Q: What is the target?

A: It is an AraC/XylS-type helix-turn-helix protein from Streptomyces, possibly just one domain of it. All structures and binding changes here are computed, not measured in a lab.

Q: These are the sequences.

Target: MSSSARHSIEDYVDTTIAERPRVSDLARVAGLSPDYFTRVFRRTFGMPPREWIVRRRIQRAALLLDQADRSVAQVAAALGYTDSFLFSRQFKAVMGVAPQNYRSR

Starting minibinder: QEFEVEDDPDNQEYFAQLVAEVRRGAARRRGLGGEVRLPRAELKRELLALIRRRQRRLEAIAEDDEDDEPVRALLETYARWIDALERA

Co-folded model of the target and the binder:
Amino acid sequence: MSSSARHSIEDYVDTTIAERPRVSDLARVAGLSPDYFTRVFRRTFGMPPREWIVRRRIQRAALLLDQADRSVAQVAAALGYTDSFLFSRQFKAVMGVAPQNYRSR
Amino acid sequence: QEFEVEDDPDNQEYFAQLVAEVRRGAARRRGLGGEVRLPRAELKRELLALIRRRQRRLEAIAEDDEDDEPVRALLETYARWIDALERA
Repeated sequence: MSSSARHSIEDYVDTTIAERPRVSDLARVAGLSPDYFTRVFRRTFGMPPREWIVRRRIQRAALLLDQADRSVAQVAAALGYTDSFLFSRQFKAVMGVAPQNYRSR
Repeated sequence: QEFEVEDDPDNQEYFAQLVAEVRRGAARRRGLGGEVRLPRAELKRELLALIRRRQRRLEAIAEDDEDDEPVRALLETYARWIDALERA
């Protein structure tokens, strides 16, 4: 995948992170068919597109939790989570600790 | 607790939060603050309704995120809780 297409995907995901960007939207940004996009994405980023989006969303959540100006619930809502248990599970899967424990470390 | 639906400590805490949510909702409907104690049959009915709503919302997310293990695991958790509550 070209450096230009990679930057376009990263910028798109970062600006739409709370709106739950779809893999098909990333493929459109890259100018690729969905099936070809998924294969090229795995080679470029080392993981499936959906997993990469989730990881990027949780990494943003960790940054917001570090700022200590919002509750765990407020951070989850700001990133588009409607199920707080899903946020906690995805956060623990990516960061290795629950969001409540991440903040109090 | 009123229902023994889960052995995992993290999931036990999530379930307890749902019980508290149901009890607070019941208190609000009665014009009260805090939580109110409910008859077991009413608590069971309200928990099932709440968990099924959460399950439906999560299923909509799963259509776009089918490879996400936390989503699948939580859907399985909700399904187990529904089954356990229906048997109780």

Where do they meet?

A: The site is mostly helical. The target offers hydrophobic Phe85 and Leu86, with polar Asp83, Arg89 and Gln90 nearby and further arginines, including Arg20 and Arg50. The binder faces it with three helices and an acidic loop.

Q: If we change the binder's leucine 58 to serine, does it hold the target more firmly?

A: No, far less firmly, by prediction. Leu58, in the second helix, rests against target Leu86, and with serine no reliable pose emerges. A small polar group probably suits this greasy spot badly.

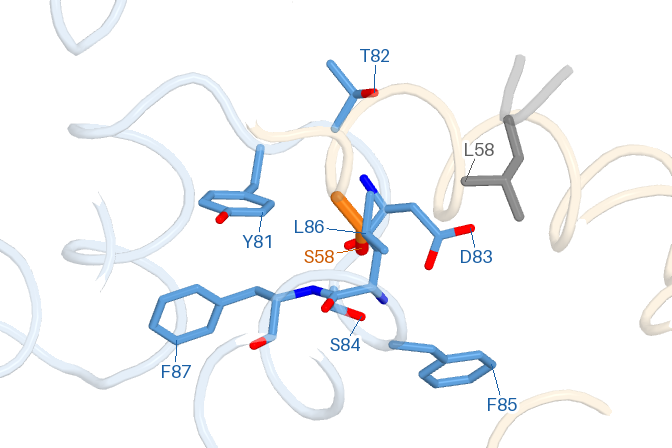
Leucine 58 to serine, overlaid on the earlier pose near target Asp83, Phe85 and Leu86, with the old side chain gray, the new one orange and target residues blue. Only one of the repeated predictions is pictured each time, with dashes for its possible hydrogen bonds; the text goes by what most predictions agree on, which may be fewer bonds.

Q: How would aspartate 10 to serine change the interaction?

A: It is predicted to weaken it. Asp10, in the first helix, forms a salt bridge with target Lys92, while serine finds no lasting partner. The binder's Pro70 and Leu74 also slip off target Arg89, so the cause need not be local.

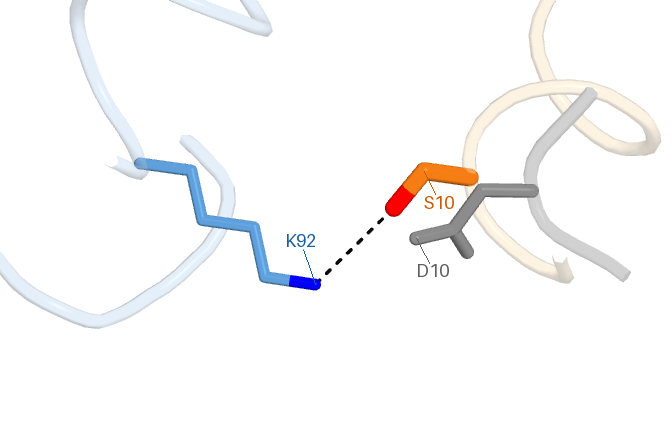
Aspartate 10 to serine, with target Lys92.

Q: Might the leucine 74 to alanine mutant bind more poorly?

A: Yes, much poorer binding is expected. From the third helix, Leu74 reaches target Phe85, Leu86 and Arg89. Alanine keeps only Phe85, and the binder's Asn11, Gln17 and Leu18 lose their contacts too. Leucine's bulk seems to hold the middle of the interface together.

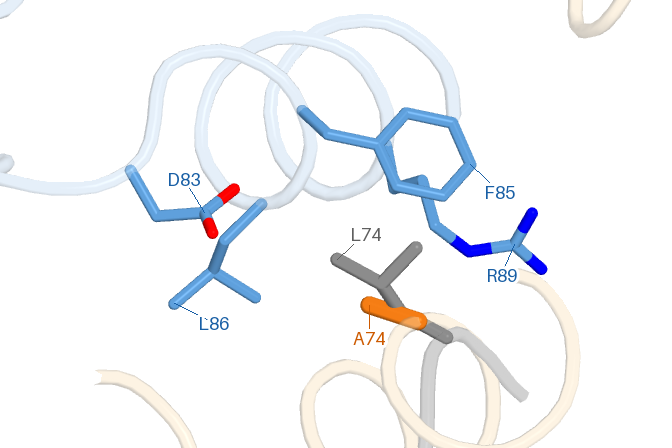
Leucine 74 to alanine, with target Phe85, Leu86 and Arg89.

Q: Does leucine 18 to phenylalanine hold on as well as before?

A: No, its predicted hold is far weaker. Leu18, in the first helix, lies against target Phe85. Phenylalanine makes no steady contact, and the binder's Arg54 also leaves Phe85. The new ring is hydrophobic but presumably the wrong shape.

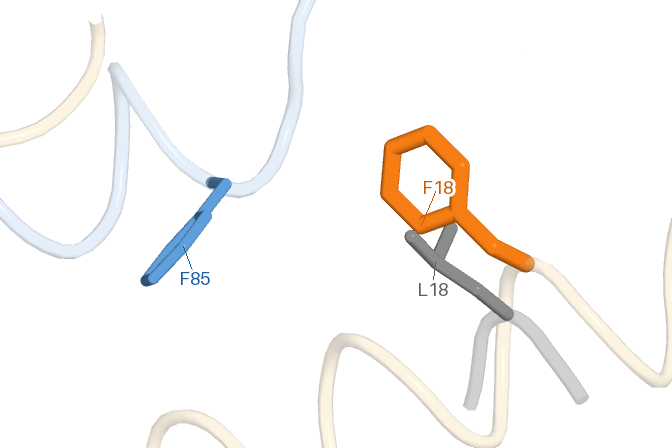
Leucine 18 to phenylalanine, with target Phe85.

Q: Is leucine 18 to glutamine better, worse or the same?

A: Worse, in the prediction. Glutamine still meets target Phe85, but the binder's Arg54 loses its salt bridge to target Asp83. A polar amide is probably a poor substitute for leucine beside that ring.

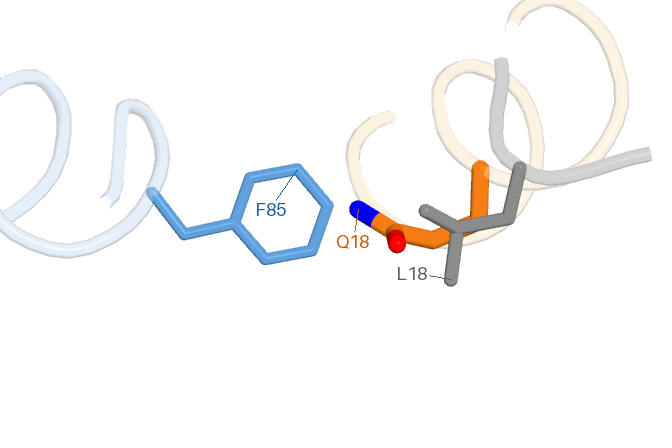
Leucine 18 to glutamine, with target Phe85.

Q: Tighter or looser after aspartate 10 to threonine?

A: Tighter, as modelled, and this mutant becomes the current lead. Like serine, threonine gives up the salt bridge to target Lys92 and gains no stable contact. The bridge is therefore dispensable, though the contacts don't explain the improvement.

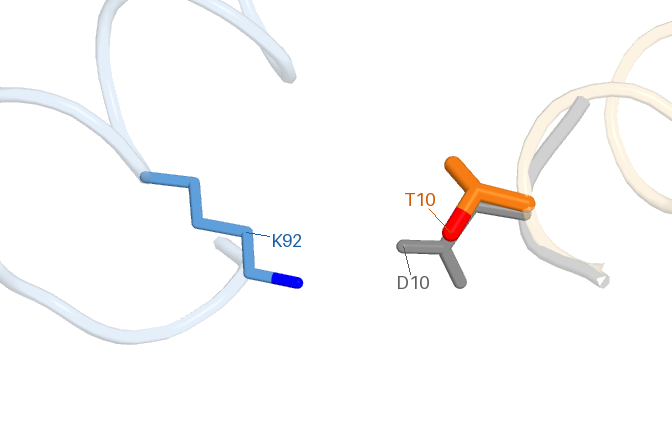
Aspartate 10 to threonine, with target Lys92.

Q: Would proline 70 to asparagine give the current lead a firmer hold?

A: Yes, a firmer one is predicted. In the current lead, Pro70 sits early in the third helix against target Gln90. Asparagine keeps that contact, lies along target Arg89 and hydrogen-bonds to it, which proline's side chain cannot do. That plausibly helps, although the binder's Asn11 loses its own bond to Arg89. Binder Asp68 also settles against target Arg50. The current lead now carries Thr10 and Asn70.

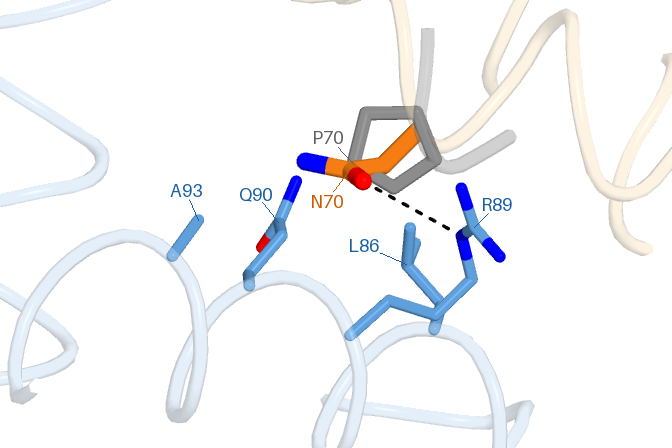
Proline 70 to asparagine, with target Arg89 and Gln90.

Q: What does glutamine 17 to serine do to the interaction?

A: It likely changes little, the prediction says, so Gln17 stays. This first-helix residue leans on target Phe85, which the shorter serine only grazes. Either that contact is minor, or new bonds from the binder's Asp64 and Asp65 to target Arg50 compensate.

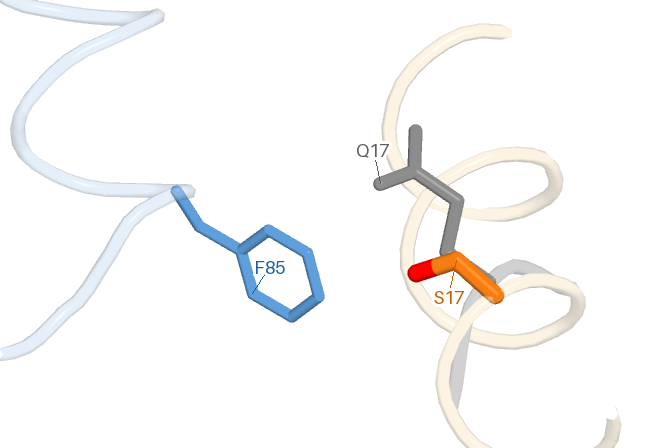
Glutamine 17 to serine, with target Phe85.

Q: Should we expect poorer binding from arginine 54 to tyrosine?

A: Yes, poorer binding is expected. Arg54, in the second helix, makes a salt bridge to target Asp83, hydrogen-bonds to Ser84 and lies against Phe85. Tyrosine touches Asp83 and Phe85 but forms neither bond, suggesting that packing alone is not enough.

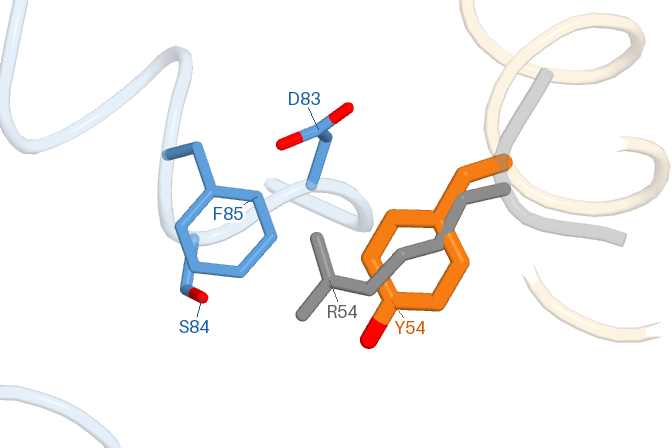
Arginine 54 to tyrosine, with target Asp83, Ser84 and Phe85.

Q: Does leucine 58 to alanine hold on as well as the current lead?

A: No, it is predicted to hold less well. Leu58 now only brushes target Leu86, and alanine has no steady contact, though the binder's Ile61 moves onto Leu86. Since both small replacements lose ground, leucine's bulk may support the surrounding packing.

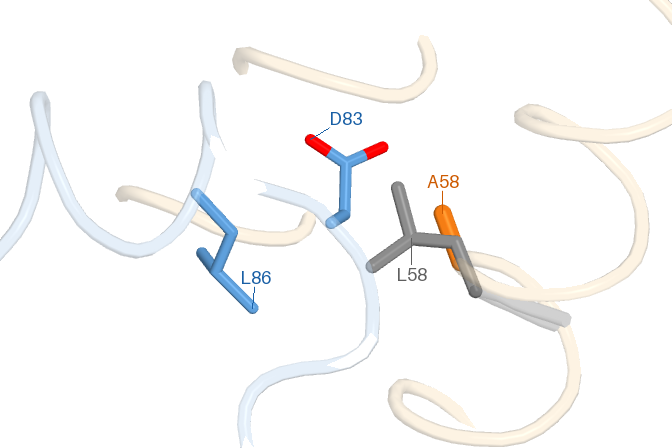
Leucine 58 to alanine, with target Asp83 and Leu86.

Q: Better, worse or the same with asparagine 70 to aspartate?

A: About the same, as computed, so Asn70 stays. Aspartate still lies against target Arg89 and Gln90, replacing the hydrogen bond to Arg89 with a salt bridge and adding a hydrogen bond to Gln90. A short polar side chain seems sufficient, charged or not.

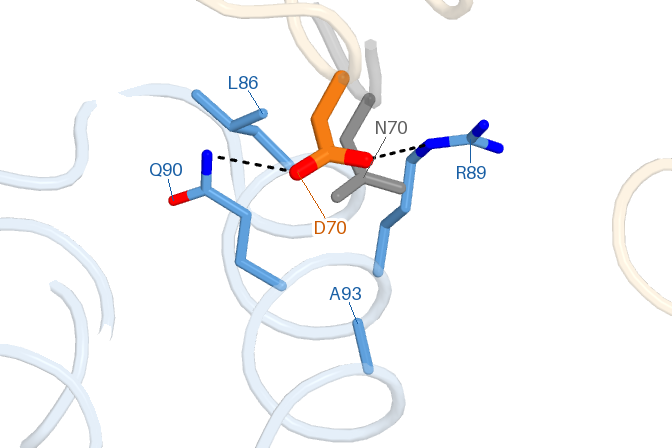
Asparagine 70 to aspartate, with target Arg89 and Gln90.

Q: Is binding tighter or looser after alanine 73 to methionine?

A: Neither, really, in the model, and the edit is not kept. Ala73, in the third helix, hardly reaches target Arg89. Methionine does lie against it, while the binder's Asp68 leaves target Arg50. An added contact need not bring a net gain.

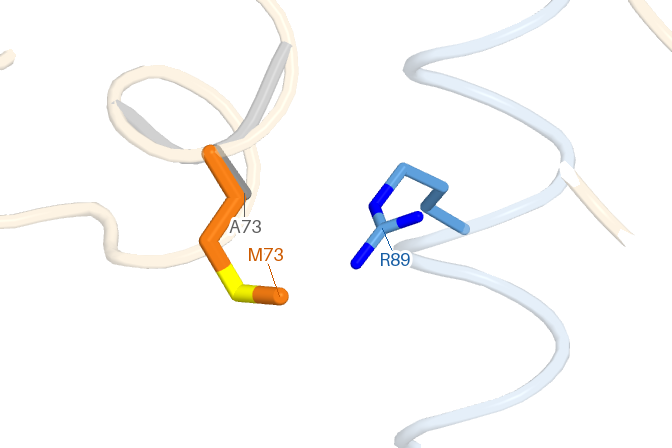
Alanine 73 to methionine, with target Arg89.

Q: With aspartate 68 to tyrosine, would the binder hold more firmly?

A: No, less firmly, by prediction. Asp68, in the acidic loop, sits against target Arg50 and hydrogen-bonds to Gln90. Tyrosine keeps neither contact, and the binder's Ile61 and Asn70 lose their packing against target Arg20 and Arg89, respectively. A small acid probably fits these polar surroundings better than a ring.

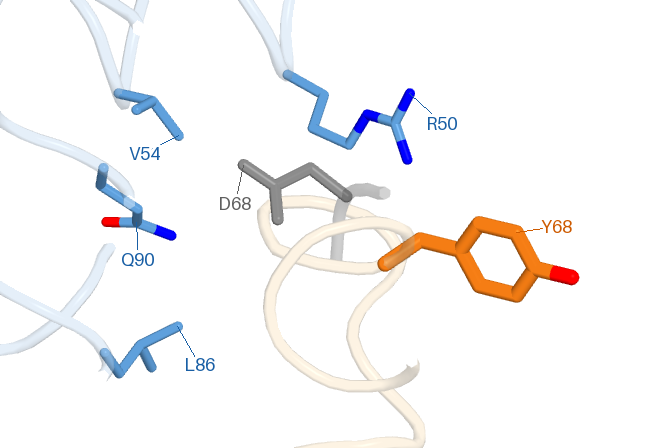
Aspartate 68 to tyrosine, with target Arg50 and Gln90.

Q: How does arginine 54 to glutamine affect the interaction?

A: It should weaken it, according to the prediction. Shorter and neutral, glutamine just skims target Thr82 and Asp83, giving up arginine's bonds to Asp83 and Ser84 and its contact with Phe85. Together with the tyrosine result, this points to a need for reach and positive charge.

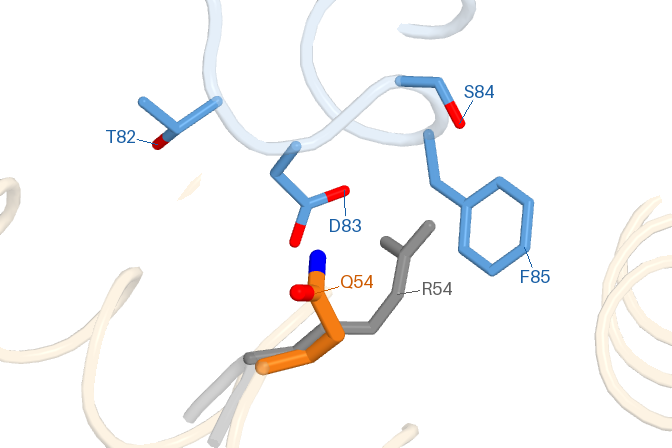
Arginine 54 to glutamine, with target Thr82, Asp83, Ser84 and Phe85.

Q: Might aspartate 68 to histidine bind more poorly?

A: Yes, far poorer binding is expected. Histidine scarcely meets target Arg50 and loses the bond to Gln90. The loop appears to rearrange, with the binder's Asp67 taking over Gln90, while Ile61 and Asn70 lose the same packing as with tyrosine. Again a ring seems unable to replace the small acid.

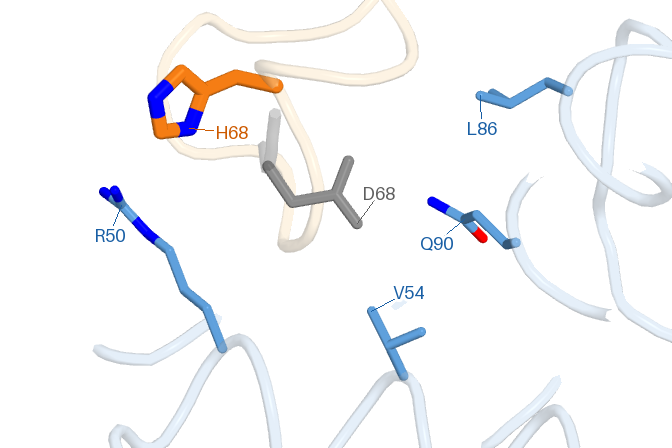
Aspartate 68 to histidine, with target Arg50 and Gln90.

Q: Is the hold as good after leucine 18 to glycine?

A: No, it is modelled as much weaker. Glycine has no side chain to offer target Phe85, and the binder's Trp81 meets that ring without rescuing the result. Glycine may also loosen the first helix.

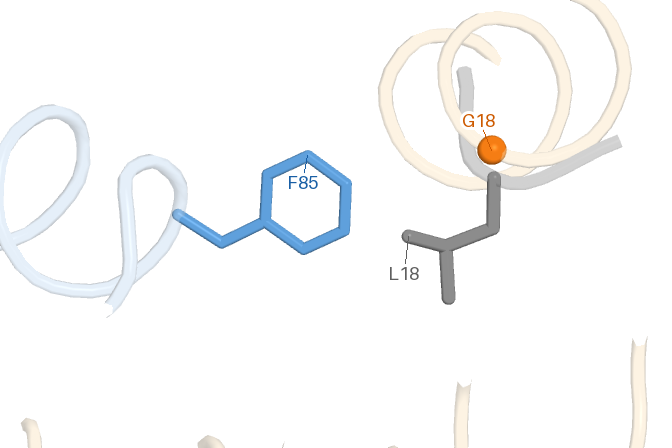
Leucine 18 to glycine, with target Phe85.

Q: Is leucine 18 to tyrosine better, worse or the same as the current lead?

A: Far worse, as predicted. Tyrosine makes only glancing contact with target Asp83 and Phe85. The binder's Gln17 and Arg54 both leave Phe85, and Arg54 loses its salt bridge to Asp83. Like phenylalanine, it probably crowds a space suited to leucine.

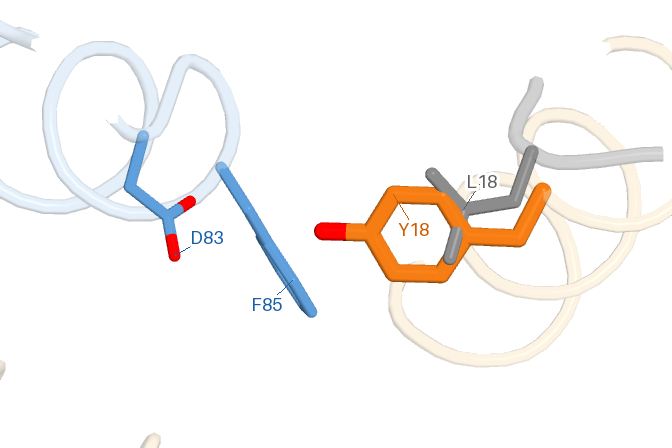
Leucine 18 to tyrosine, with target Asp83 and Phe85.

Q: Tighter or looser with leucine 18 to proline?

A: Much looser, by prediction, with no dependable pose from which to read contacts. Proline removes the leucine that meets target Phe85 and, lacking a backbone NH, likely distorts the helix.

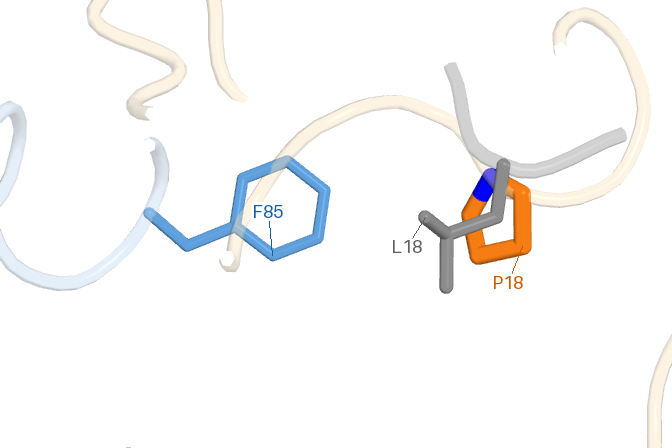
Leucine 18 to proline, overlaid on the earlier pose beside target Phe85.

Q: Would glutamate 66 to methionine make the hold firmer?

A: No, it is predicted to be about as firm, so Glu66 stays. This loop residue lies against target Arg20 and forms a salt bridge with Arg57. Methionine keeps neither contact, so both appear expendable.

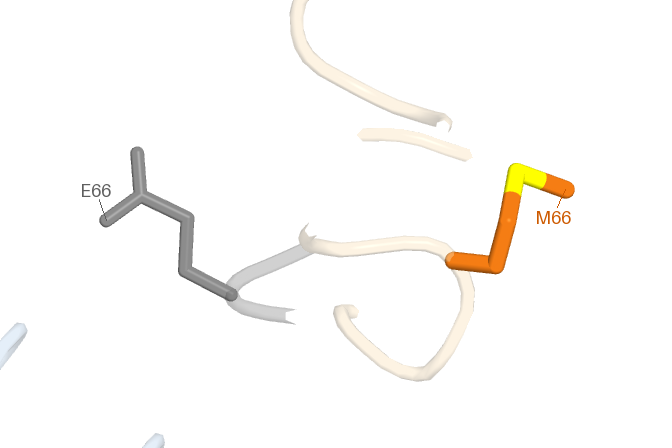
Glutamate 66 to methionine, with the old binder overlaid on the new pose and no target residue near enough to draw.

Q: Which design comes out best overall?

A: The one carrying aspartate 10 to threonine and proline 70 to asparagine. Its predicted binding is far better than the starting design's, and its interface is modelled with confidence.

Final sequence: QEFEVEDDPTNQEYFAQLVAEVRRGAARRRGLGGEVRLPRAELKRELLALIRRRQRRLEAIAEDDEDDENVRALLETYARWIDALERA

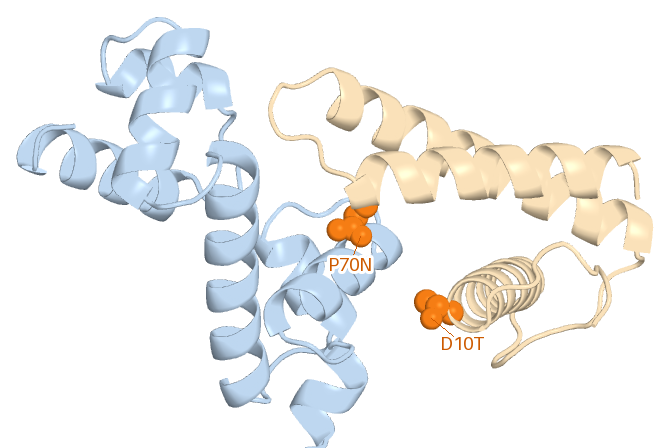
The final complex, with the target pale blue, the binder pale orange and the side chains that differ from the start as orange spheres.

Q: What does this target want from a binder?

A: The predictions favor a snug hydrophobic fit around target Phe85 and Leu86, with leucines at binder positions 18 and 74 and a supporting one at 58. Tyr14, Val71 and Tyr78 also line this patch, though their importance is untested.

Around that core, they favor arginine at binder position 54 for target Asp83 and Ser84, aspartate at 68 for target Arg50 and Gln90, and asparagine or aspartate at 70 for target Arg89 and Gln90. Threonine is preferred at binder position 10, for unclear reasons, while 17, 66 and 73 each tolerate the replacement tried.

They disfavor shrinking any of the three leucines, putting an aromatic, glutamine or proline at 18, removing the positive charge at 54, or placing a bulky ring at 68.